Shaping an antibody Fv against SecB

The starting design is an antibody Fv modelled against the protein-export protein SecB from Rhodospirillales, where it sits across a strand, the adjoining loop and a nearby helix.

Target: MPSLGGGPTTPEPVLPPLVLSTQYVRDLSFRVPGAPGVYAMQPLQPHVTVQLDVQARQAQENHPVFEVALLIKCSATTHRPAEGQEPPQTAFLLELAYCGIFTLQNVMQAAVEPLLLAECPRLLFPFARSVLADITREAGFPPVMLQPIDFVAMLQTRKLAQGTTAPAPDSQPEQDTGAAAPS

Starting design: VH: EVQLLESGGGLVQPGGSLRLSCAASGFTFDDFIMSWVRQAPGKGLEWVSSISEDGSSTYYADSVKGRFTISRDNSKNTLYLQMNSLRAEDTAVYYCARRDGGWIFDKKDEPVWGQGTTVTVSS VL: QAVLTQPASLSASPGASASLTCTLRSGISLGGTSFYWYQQKPGSPPQYLLRYNSDYFKQQGSGVPSRFSGSKDASANAGILLISGLQSEDEADYYCMIRDNGRWVFGGGTKLTVL

Predicted complex (target, then binder):
């Protein structure tokens, strides 16, 4: 029997620092402005650019319960812009807000931001990636398959660009075909 | 630009009624809780009423409960305050306010207030 | 038993700091409370300054100088608005506010005089 210096036989259970209670698609928009003509493209392989952002808001007043949103915008064009070519046409546009409700438990203040803006979106990302792939596939395109994303690196890049306050969602790093942020 | 523009204030006799309107622009109106706040001449700020994003929950200060009704029309981006059984102590500037959205790391997420509309209750 | 109590007035010299308090009624948890701060000059609507719950749950209003900051004093059960490097234009009324569900509660306001 190791030490009984703390006394009682049954300490309280250690609570996990982060509890996900529910997850959902808050907003989804998908459009194919060039239909039906865009589907004659040979091969049917649009050039996809992906923009990502993460936002958090308090879901319950005066409680450590938050909605974390993983915001994804995909713009797809018929070809990559190049000198001497006609401007590309839009193949499809996709916007997704994929969310989870998270509770923080016994978390140091310094850990709150990286938990909400890096760990939470990391947990949501596989589901958001699946939604993107499913929708683009059902729309008759090759599915968009996002690369893994280093949300810690993404958060750090934002903080350097924005100073002391939370970064604005605009002007996010551009991704070409579902590439992840550097890890 | 986020803007809130109040209207409908004026002079009214005690016991009368008045309806205030607040036209919202520059943001997605139905994402935000909206409120009315008033300030009597020479006095501090007093919260009057709030309404949830979809209008399903309403909240009132005790001083106005039963006499004032808050409502919203999300299709018109407009907040309303119906004021009945007005009293002299209801004389104030009435401000329309958008609550912050609770986006705790968003530099742009802040409360927004209108310029106010004046209500005077006197005989 | 007001929910929020602010001193009615406060004076400070130009270039000094002013510490404006907003005391919670006993029984309300300081740690869970977000304090909102507003500045109001005569004849004008209130202007949002900042909100503060913790160093990790705070937000500075657009265009508000960094010399305005929020904090909490656990021993006084109070939110604090600190204004450093006082300027004559900082002379104004200052209100704190908290939310409880859909309800808002304002303090009585503090008139700051810069002498």
């Amino acid at each position: 029997m190791p030490s009984l210096g703390g006394g009682p036989t049954t300490p309280e259970p250690v609570l996990p620092p982060l509890v996900l209670s529910t997850q959902y698609v808050r907003d989804l928009s998908f459009r194919v402005p060039g239909a039906p003509g865009v589907y004659a493209m040979q091969p049917l392989q649009p050039h996809v650019t992906v923009q990502l952002d993460v936002q958090a808001r308090q879901a319950q007043e005066n409680h450590p319960v938050f909605e974390v949103a993983l915001l994804i915008k995909c713009s797809a064009t018929t070809h990559r812009p190049a000198e001497g070519q006609e401007p590309p046409q839009t193949a499809f546009l996709l916007e997704l807000a994929y969310c989870g409700i998270f509770t923080l438990q016994n978390v140091m203040q310094a850990a709150v931001e990286p938990l909400l803006l890096a760990e939470c979106p990391r947990l949501l990302f596989p589901f958001a990636r699946s939604v993107l792939a499913d929708i683009t596939r059902e729309a008759g395109f090759p599915p968009v398959m996002l690369q893994p994303i280093d949300f810690v690196a993404m958060l750090q890049t934002r903080k350097l660009a924005q100073g002391t306050t939370a970064p604005a969602p605009d002007s996010q790093p551009e991704q070409d075909t579902g590439a992840a942020a550097p890890s | 630009e986020v803007q809130l523009l109040e209207s409908g204030g004026g002079l009214v006799q005690p016991g009368g009624s008045l309806r205030l309107s607040c036209a919202a622009s520059g943001f997605t109106f139905d994402d935000f809780i909206m409120s009315w706040v008033r300030q009597a001449p020479g006095k501090g700020l007093e919260w009057v009423s709030s309404i949830s994003e979809d209008g399903s929950s309403t909240y009132y200060a005790d001083s106005v409960k039963g006499r004032f009704t808050i409502s919203r029309d999300n299709s018109k981006n407009t907040l309303y305050l119906q004021m009945n059984s007005l009293r002299a102590e209801d004389t104030a500037v009435y401000y329309c306010a958008r609550r912050d959205g609770g986006w705790i790391f968003d530099k742009k997420d802040e409360p927004v207030w209108g310029q106010g509309t004046t209500v005077t209750v006197s005989s | 038993q007001a929910v929020l109590t602010q001193p009615a007035s406060l004076s400070a010299s130009p270039g000094a700091s002013a510490s404006l308090t907003c005391t919670l009624r006993s029984g309300i948890s300081l740690g869970g409370t977000s304090f909102y701060w507003y500045q109001q000059k005569p004849g004008s609507p209130p202007q949002y300054l900042l909100r503060y719950n913790s160093d990790y749950f705070k937000q500075q209003g657009s265009g508000v100088p960094s010399r305005f900051s929020g904090s909490k004093d656990a021993s006084a059960n109070a939110g604090i608005l600190l204004i450093s490097g006082l300027q004559s234009e900082d002379e104004a009324d200052y209100y704190c506010m908290i939310r409880d569900n859909g309800r808002w509660v304002f303090g009585g306001g503090t008139k700051l005089t810069v002498l």

Binder residues carry the prefix H: for the heavy chain or L: for the light chain, and unprefixed residues belong to the target. Numbering is sequential along each chain and follows no antibody scheme. Every structure and change in binding described here is computed, not measured.

CDR-H3 lies along the target strand, with backbone hydrogen bonds from H:G102 to Q58 and from H:I104 to A56. H:W103 rests against Q55 and R57, H:I104 meets F66, and H:F105 nestles between A56 and the helix residues E113, L116 and L117. In CDR-L2, L:Y56 lies against Q109 and A110, and L:F57 against F66 and V112. Both H:R99 and L:R99 form salt bridges to E61 in the target loop.

Each round edits the best design so far, called the reference, and is compared with it. Edits carry forward only when the variant becomes the new reference.

1. Is the variant with H:G102L, H:W103F and L:F57K predicted to be a stronger binder? Result: No, it is predicted to be weaker. The original residues bond to Q58, cover Q55 and R57, and touch F66 and V112, respectively. The variant cannot be placed reliably, so its contacts are unknown. Crowding at the strand, a smaller ring or a charge beside hydrophobic residues could each contribute.

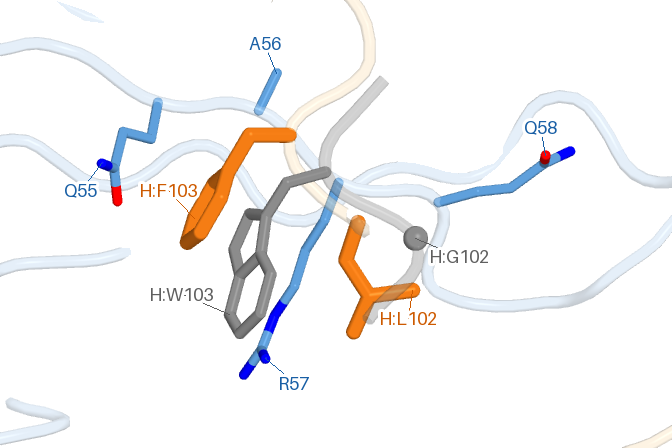
H:W103F and H:G102L, with old side chains in gray, new ones in orange, and target residues Q55, A56, R57 and Q58 in blue. Here and below, any dashes link polar atoms that lie close in one sampled model; the text counts only contacts that most of the models share.

2. Assume H:F105I and H:D106R are introduced. Is binding predicted to drop? Result: Yes, it is predicted to drop. H:D106 has no consistent target contact, whereas H:F105 spans strand and helix. No dependable pose emerges. Branched isoleucine may fill the ring's space poorly, though the charge reversal next to it could also disturb CDR-H3.

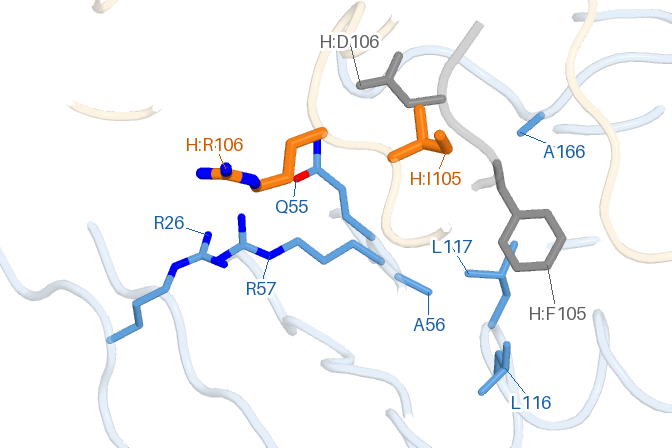
H:F105I and H:D106R, overlaid on the earlier pose, near R26, A56, L116 and L117.

3. Do H:R99G, H:F105E and L:S54T reduce the binder's predicted affinity? Result: Yes, they reduce the computed affinity. L:S54 only grazes Q109, but the other edits remove a salt bridge to E61 and the ring against the helix. Glutamate would plausibly sit badly among two leucines and the acidic E113. With the pose uncertain, no single edit can be blamed.

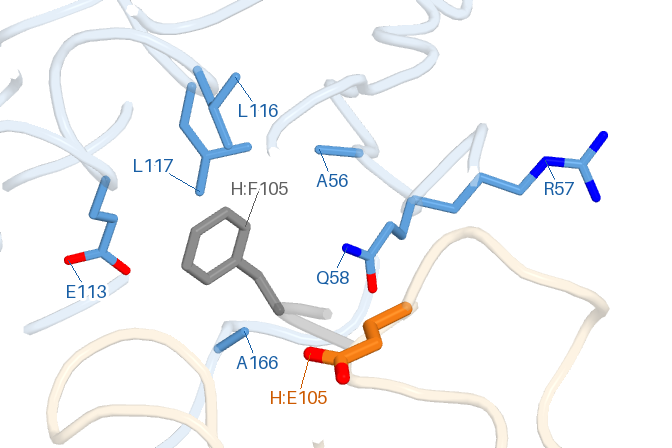
H:F105E, overlaid on the earlier pose, with A56, E113, L116 and L117.

4. Do H:W103L, H:F105H and L:T33Y strengthen modelled binding? Result: No, modelled binding gets weaker. Both large CDR-H3 aromatics at the interface shrink, while L:T33, which just brushes N62, grows. The new contacts are unresolved. Leucine may cover less of Q55 and R57, and polar histidine may suit L116 and L117 less well.

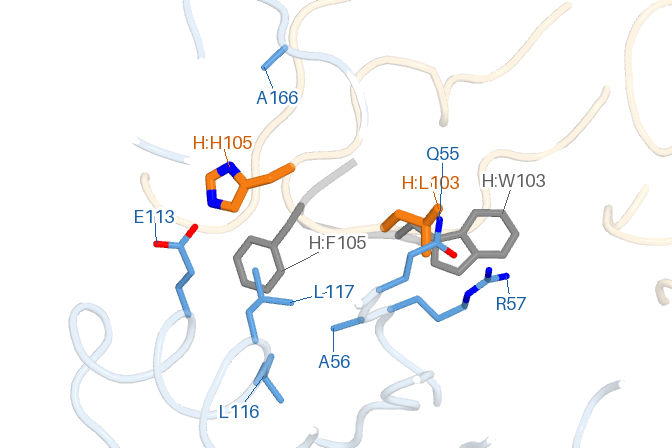
H:F105H and H:W103L beside Q55, R57, E113, L116 and L117.

5. Is the variant with H:G102W and L:D55S expected to be a stronger binder? Result: No, it is expected to be weaker. L:D55 makes only marginal contact with Q109, while H:G102 pairs with the backbone of Q58. Tryptophan may obstruct that close approach, but there is no trustworthy pose to confirm it.

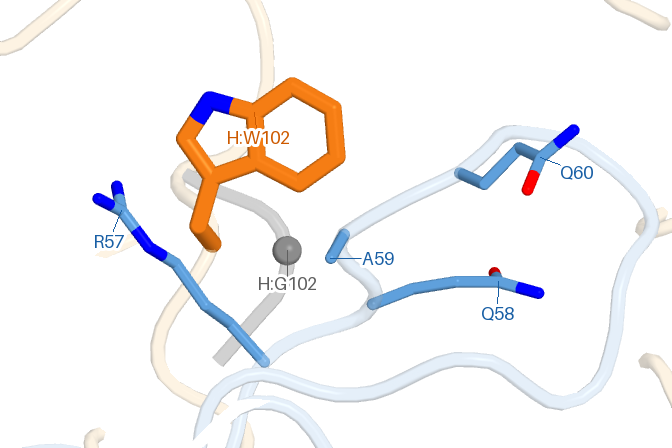
H:G102W, overlaid on the earlier pose, along R57, Q58, A59 and Q60.

6. Assume H:G101K, L:S34K and L:Y56L are introduced. Is binding predicted to drop? Result: Yes, a drop is predicted. The lysines replace small residues that skim R57 and N62, and leucine replaces the ring over Q109 and A110. The variant's placement is unclear. Repulsion from R57 and poorer helix coverage are both possible causes.

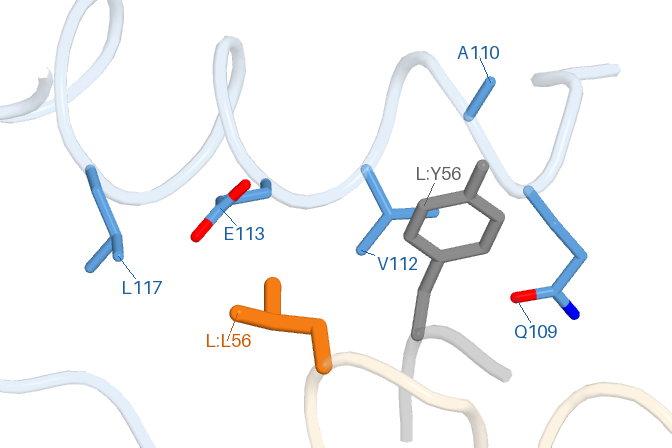
L:Y56L with Q109, A110, V112 and E113.

7. Does L:R99F reduce the binder's predicted affinity? Result: No, it raises the predicted affinity. The CDR-L3 arginine both leans on E61 and forms a salt bridge with it. Phenylalanine keeps the packing, the pose shifts, and a backbone hydrogen bond to N62 appears. The lost bridge may be dispensable because H:R99 also supplies a positive partner for E61. This variant becomes the reference.

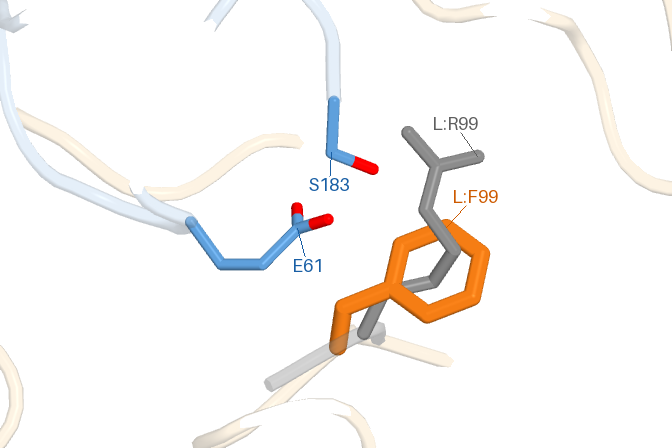
L:R99F beside E61, with the old binder overlaid on the new pose.

8. Does H:W103D strengthen modelled binding? Result: No, modelled binding gets far weaker. In the reference, tryptophan covers Q55, A56 and R57, and with aspartate no reliable pose is found. This lone edit suggests that broad contact with the strand matters much more than offering R57 an opposite charge.

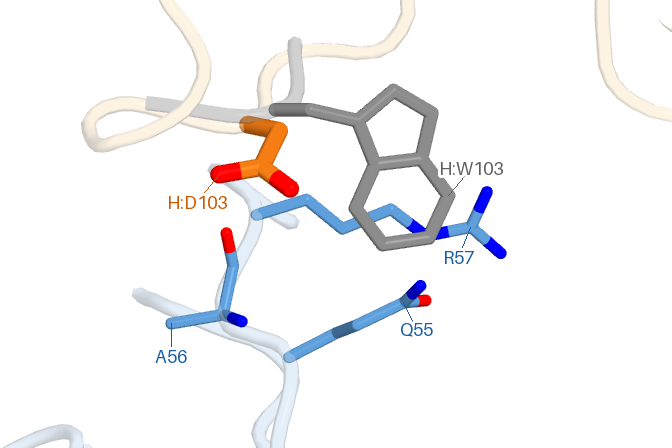
H:W103D against Q55, A56 and R57.

9. Is the variant with L:G32Y and L:T33I predicted to be a stronger binder? Result: Yes, it is predicted to be stronger. The old CDR-L1 residues hardly reach the target loop. In a shifted pose, L:Y32 lies across N62, H63 and P64, and L:I33 presses on N62. The added bulk probably fills unused space, though the two contributions cannot be separated. Both edits join the reference.

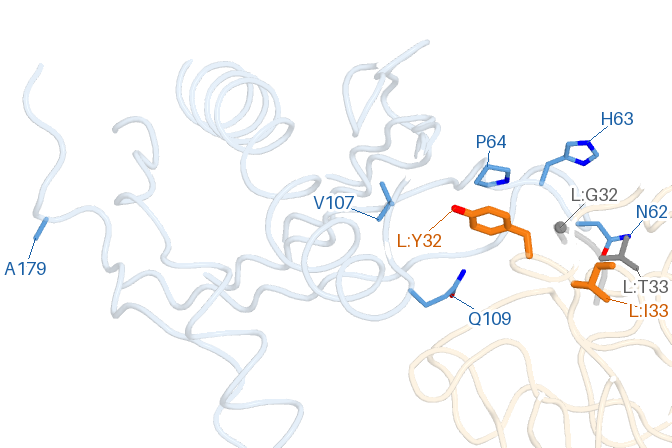
L:G32Y and L:T33I with N62, H63 and P64.

10. Assume H:W103S, L:Y32T and L:F99L are introduced. Is binding predicted to drop? Result: Yes, it is predicted to drop sharply. Three rings disappear: one over Q55 to R57, one over N62 to P64, and one against E61. The variant has no well-defined pose. Lost packing is the likely cause, and round 8 suggests that removing the tryptophan could account for much of it.

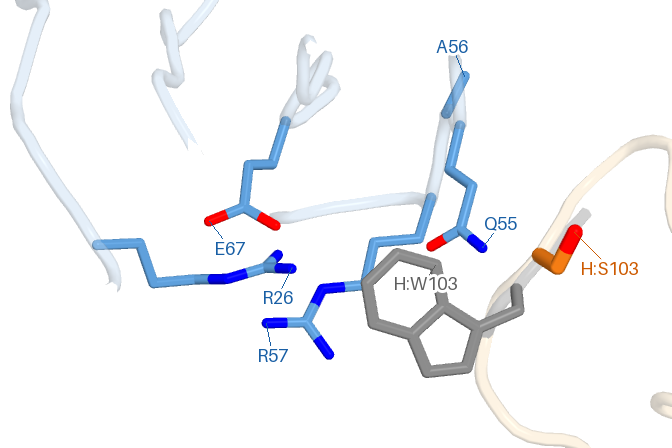
H:W103S among R26, Q55, A56, R57 and E67.

11. Does H:G102D reduce the binder's computed affinity? Result: Yes, computed affinity falls. Glycine's backbone bond to Q58 is lost, and aspartate only skims A56, R57 and Q58. A new backbone hydrogen bond between L:N101 and E61 does not compensate. Together with rounds 1 and 5, this suggests that strand pairing benefits from glycine's small size or backbone freedom.

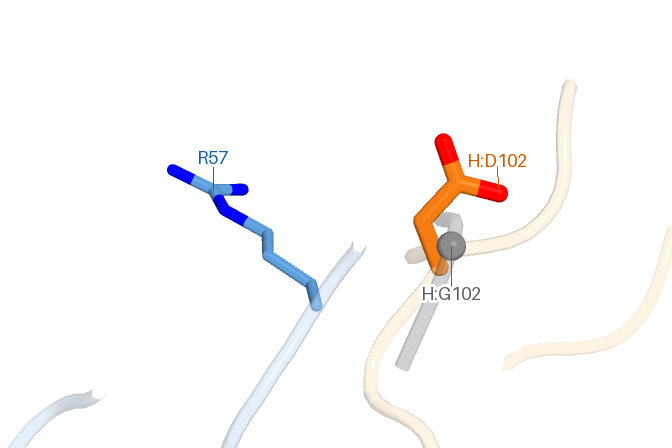
H:G102D next to R57.

12. Do H:F32Y and H:R99K strengthen predicted binding? Result: No, predicted binding stays about the same. Neither ring at H:32 makes steady contact with the target, and lysine preserves the salt bridge to E61. Either positive side chain appears to serve. The reference is unchanged.

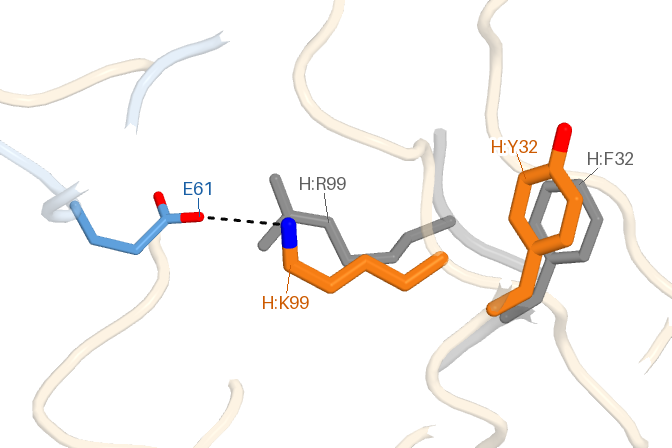
H:R99K and H:F32Y, shown with E61.

13. Is the variant with H:I33A, H:F105Y and L:S54A expected to be a stronger binder? Result: Yes, it is expected to be far stronger. H:Y105 keeps the contact with L117, gives up A56 and L116, hydrogen-bonds to E113, and reaches R158 and Q162. A ring with a hydroxyl plausibly suits this partly polar site. L:S54, which by now packs against and hydrogen-bonds to Q109, becomes an alanine that scarcely meets it. L:Y56 trades its packing on Q109 and A110 for a hydrogen bond to Q109, while L:Y32 gains contact with F66 and a backbone hydrogen bond to Q58. H:33 has no steady contact before or after, so contacts cannot explain any part it plays. No edit is isolated, and all three enter the reference.

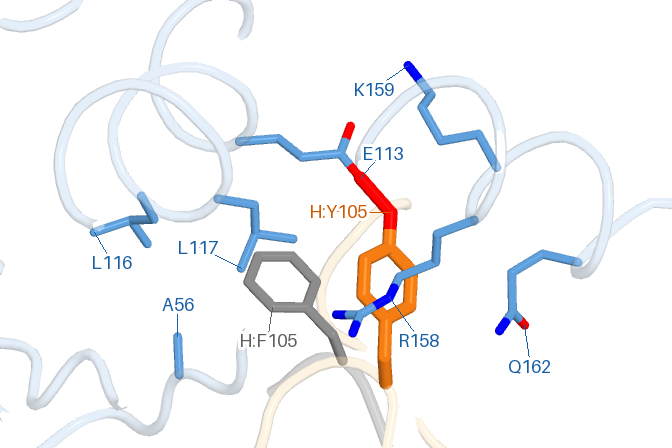
H:F105Y with E113, L116, L117, R158 and Q162.

14. Assume H:I104V and L:A54Y are introduced. Is binding predicted to drop? Result: Yes, a large drop is predicted. Valine retains isoleucine's backbone bond to A56 and its packing with A56 and F66. L:Y54 gains contact with Q109 and V112, but L:G31 and L:Y56 both lose hydrogen bonds to Q109. The new ring may displace those partners, although a cost from the shorter valine cannot be excluded.

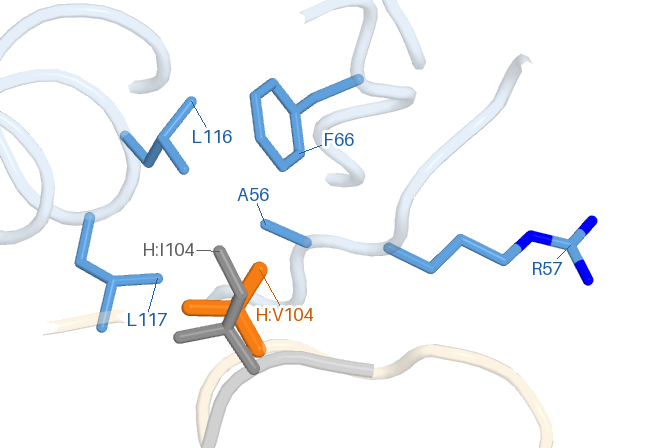
H:I104V near A56, R57, F66, L116 and L117.

The best design is the reference from round 13, which is predicted to bind far better than the start. It carries H:I33A, H:F105Y, L:G32Y, L:T33I, L:S54A and L:R99F.

Final design: VH: EVQLLESGGGLVQPGGSLRLSCAASGFTFDDFAMSWVRQAPGKGLEWVSSISEDGSSTYYADSVKGRFTISRDNSKNTLYLQMNSLRAEDTAVYYCARRDGGWIYDKKDEPVWGQGTTVTVSS VL: QAVLTQPASLSASPGASASLTCTLRSGISLGYISFYWYQQKPGSPPQYLLRYNADYFKQQGSGVPSRFSGSKDASANAGILLISGLQSEDEADYYCMIFDNGRWVFGGGTKLTVL

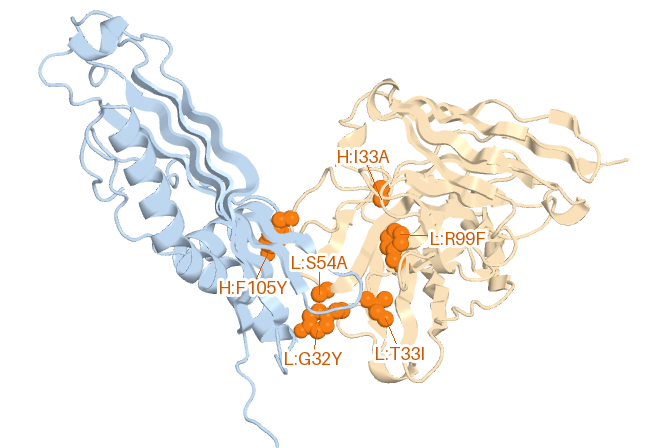
The final complex, with the target pale blue, the binder pale orange, and side chains that differ from the start as orange spheres.

Against this target, the predictions favor a CDR-H3 that pairs its backbone with A56 and Q58, using glycine at H:102, a broad tryptophan at H:103 and hydrophobic isoleucine at H:104. The first two have direct support from single edits. At H:105 they favor a six-membered ring, with tyrosine reaching E113 in the best combination.

At the target loop, they favor a positive residue at H:99 for E61, phenylalanine over arginine at L:99, and the bulkier pair L:Y32 and L:I33 against N62 to P64. Near Q109, the best design keeps L:54 small and lets L:G31 and L:Y56 supply hydrogen bonds.

The predictions argue most directly against aspartate at H:102 or H:103. Combined edits also caution against bulk at H:102 or L:54, smaller side chains at H:103, and isoleucine, glutamate or histidine at H:105.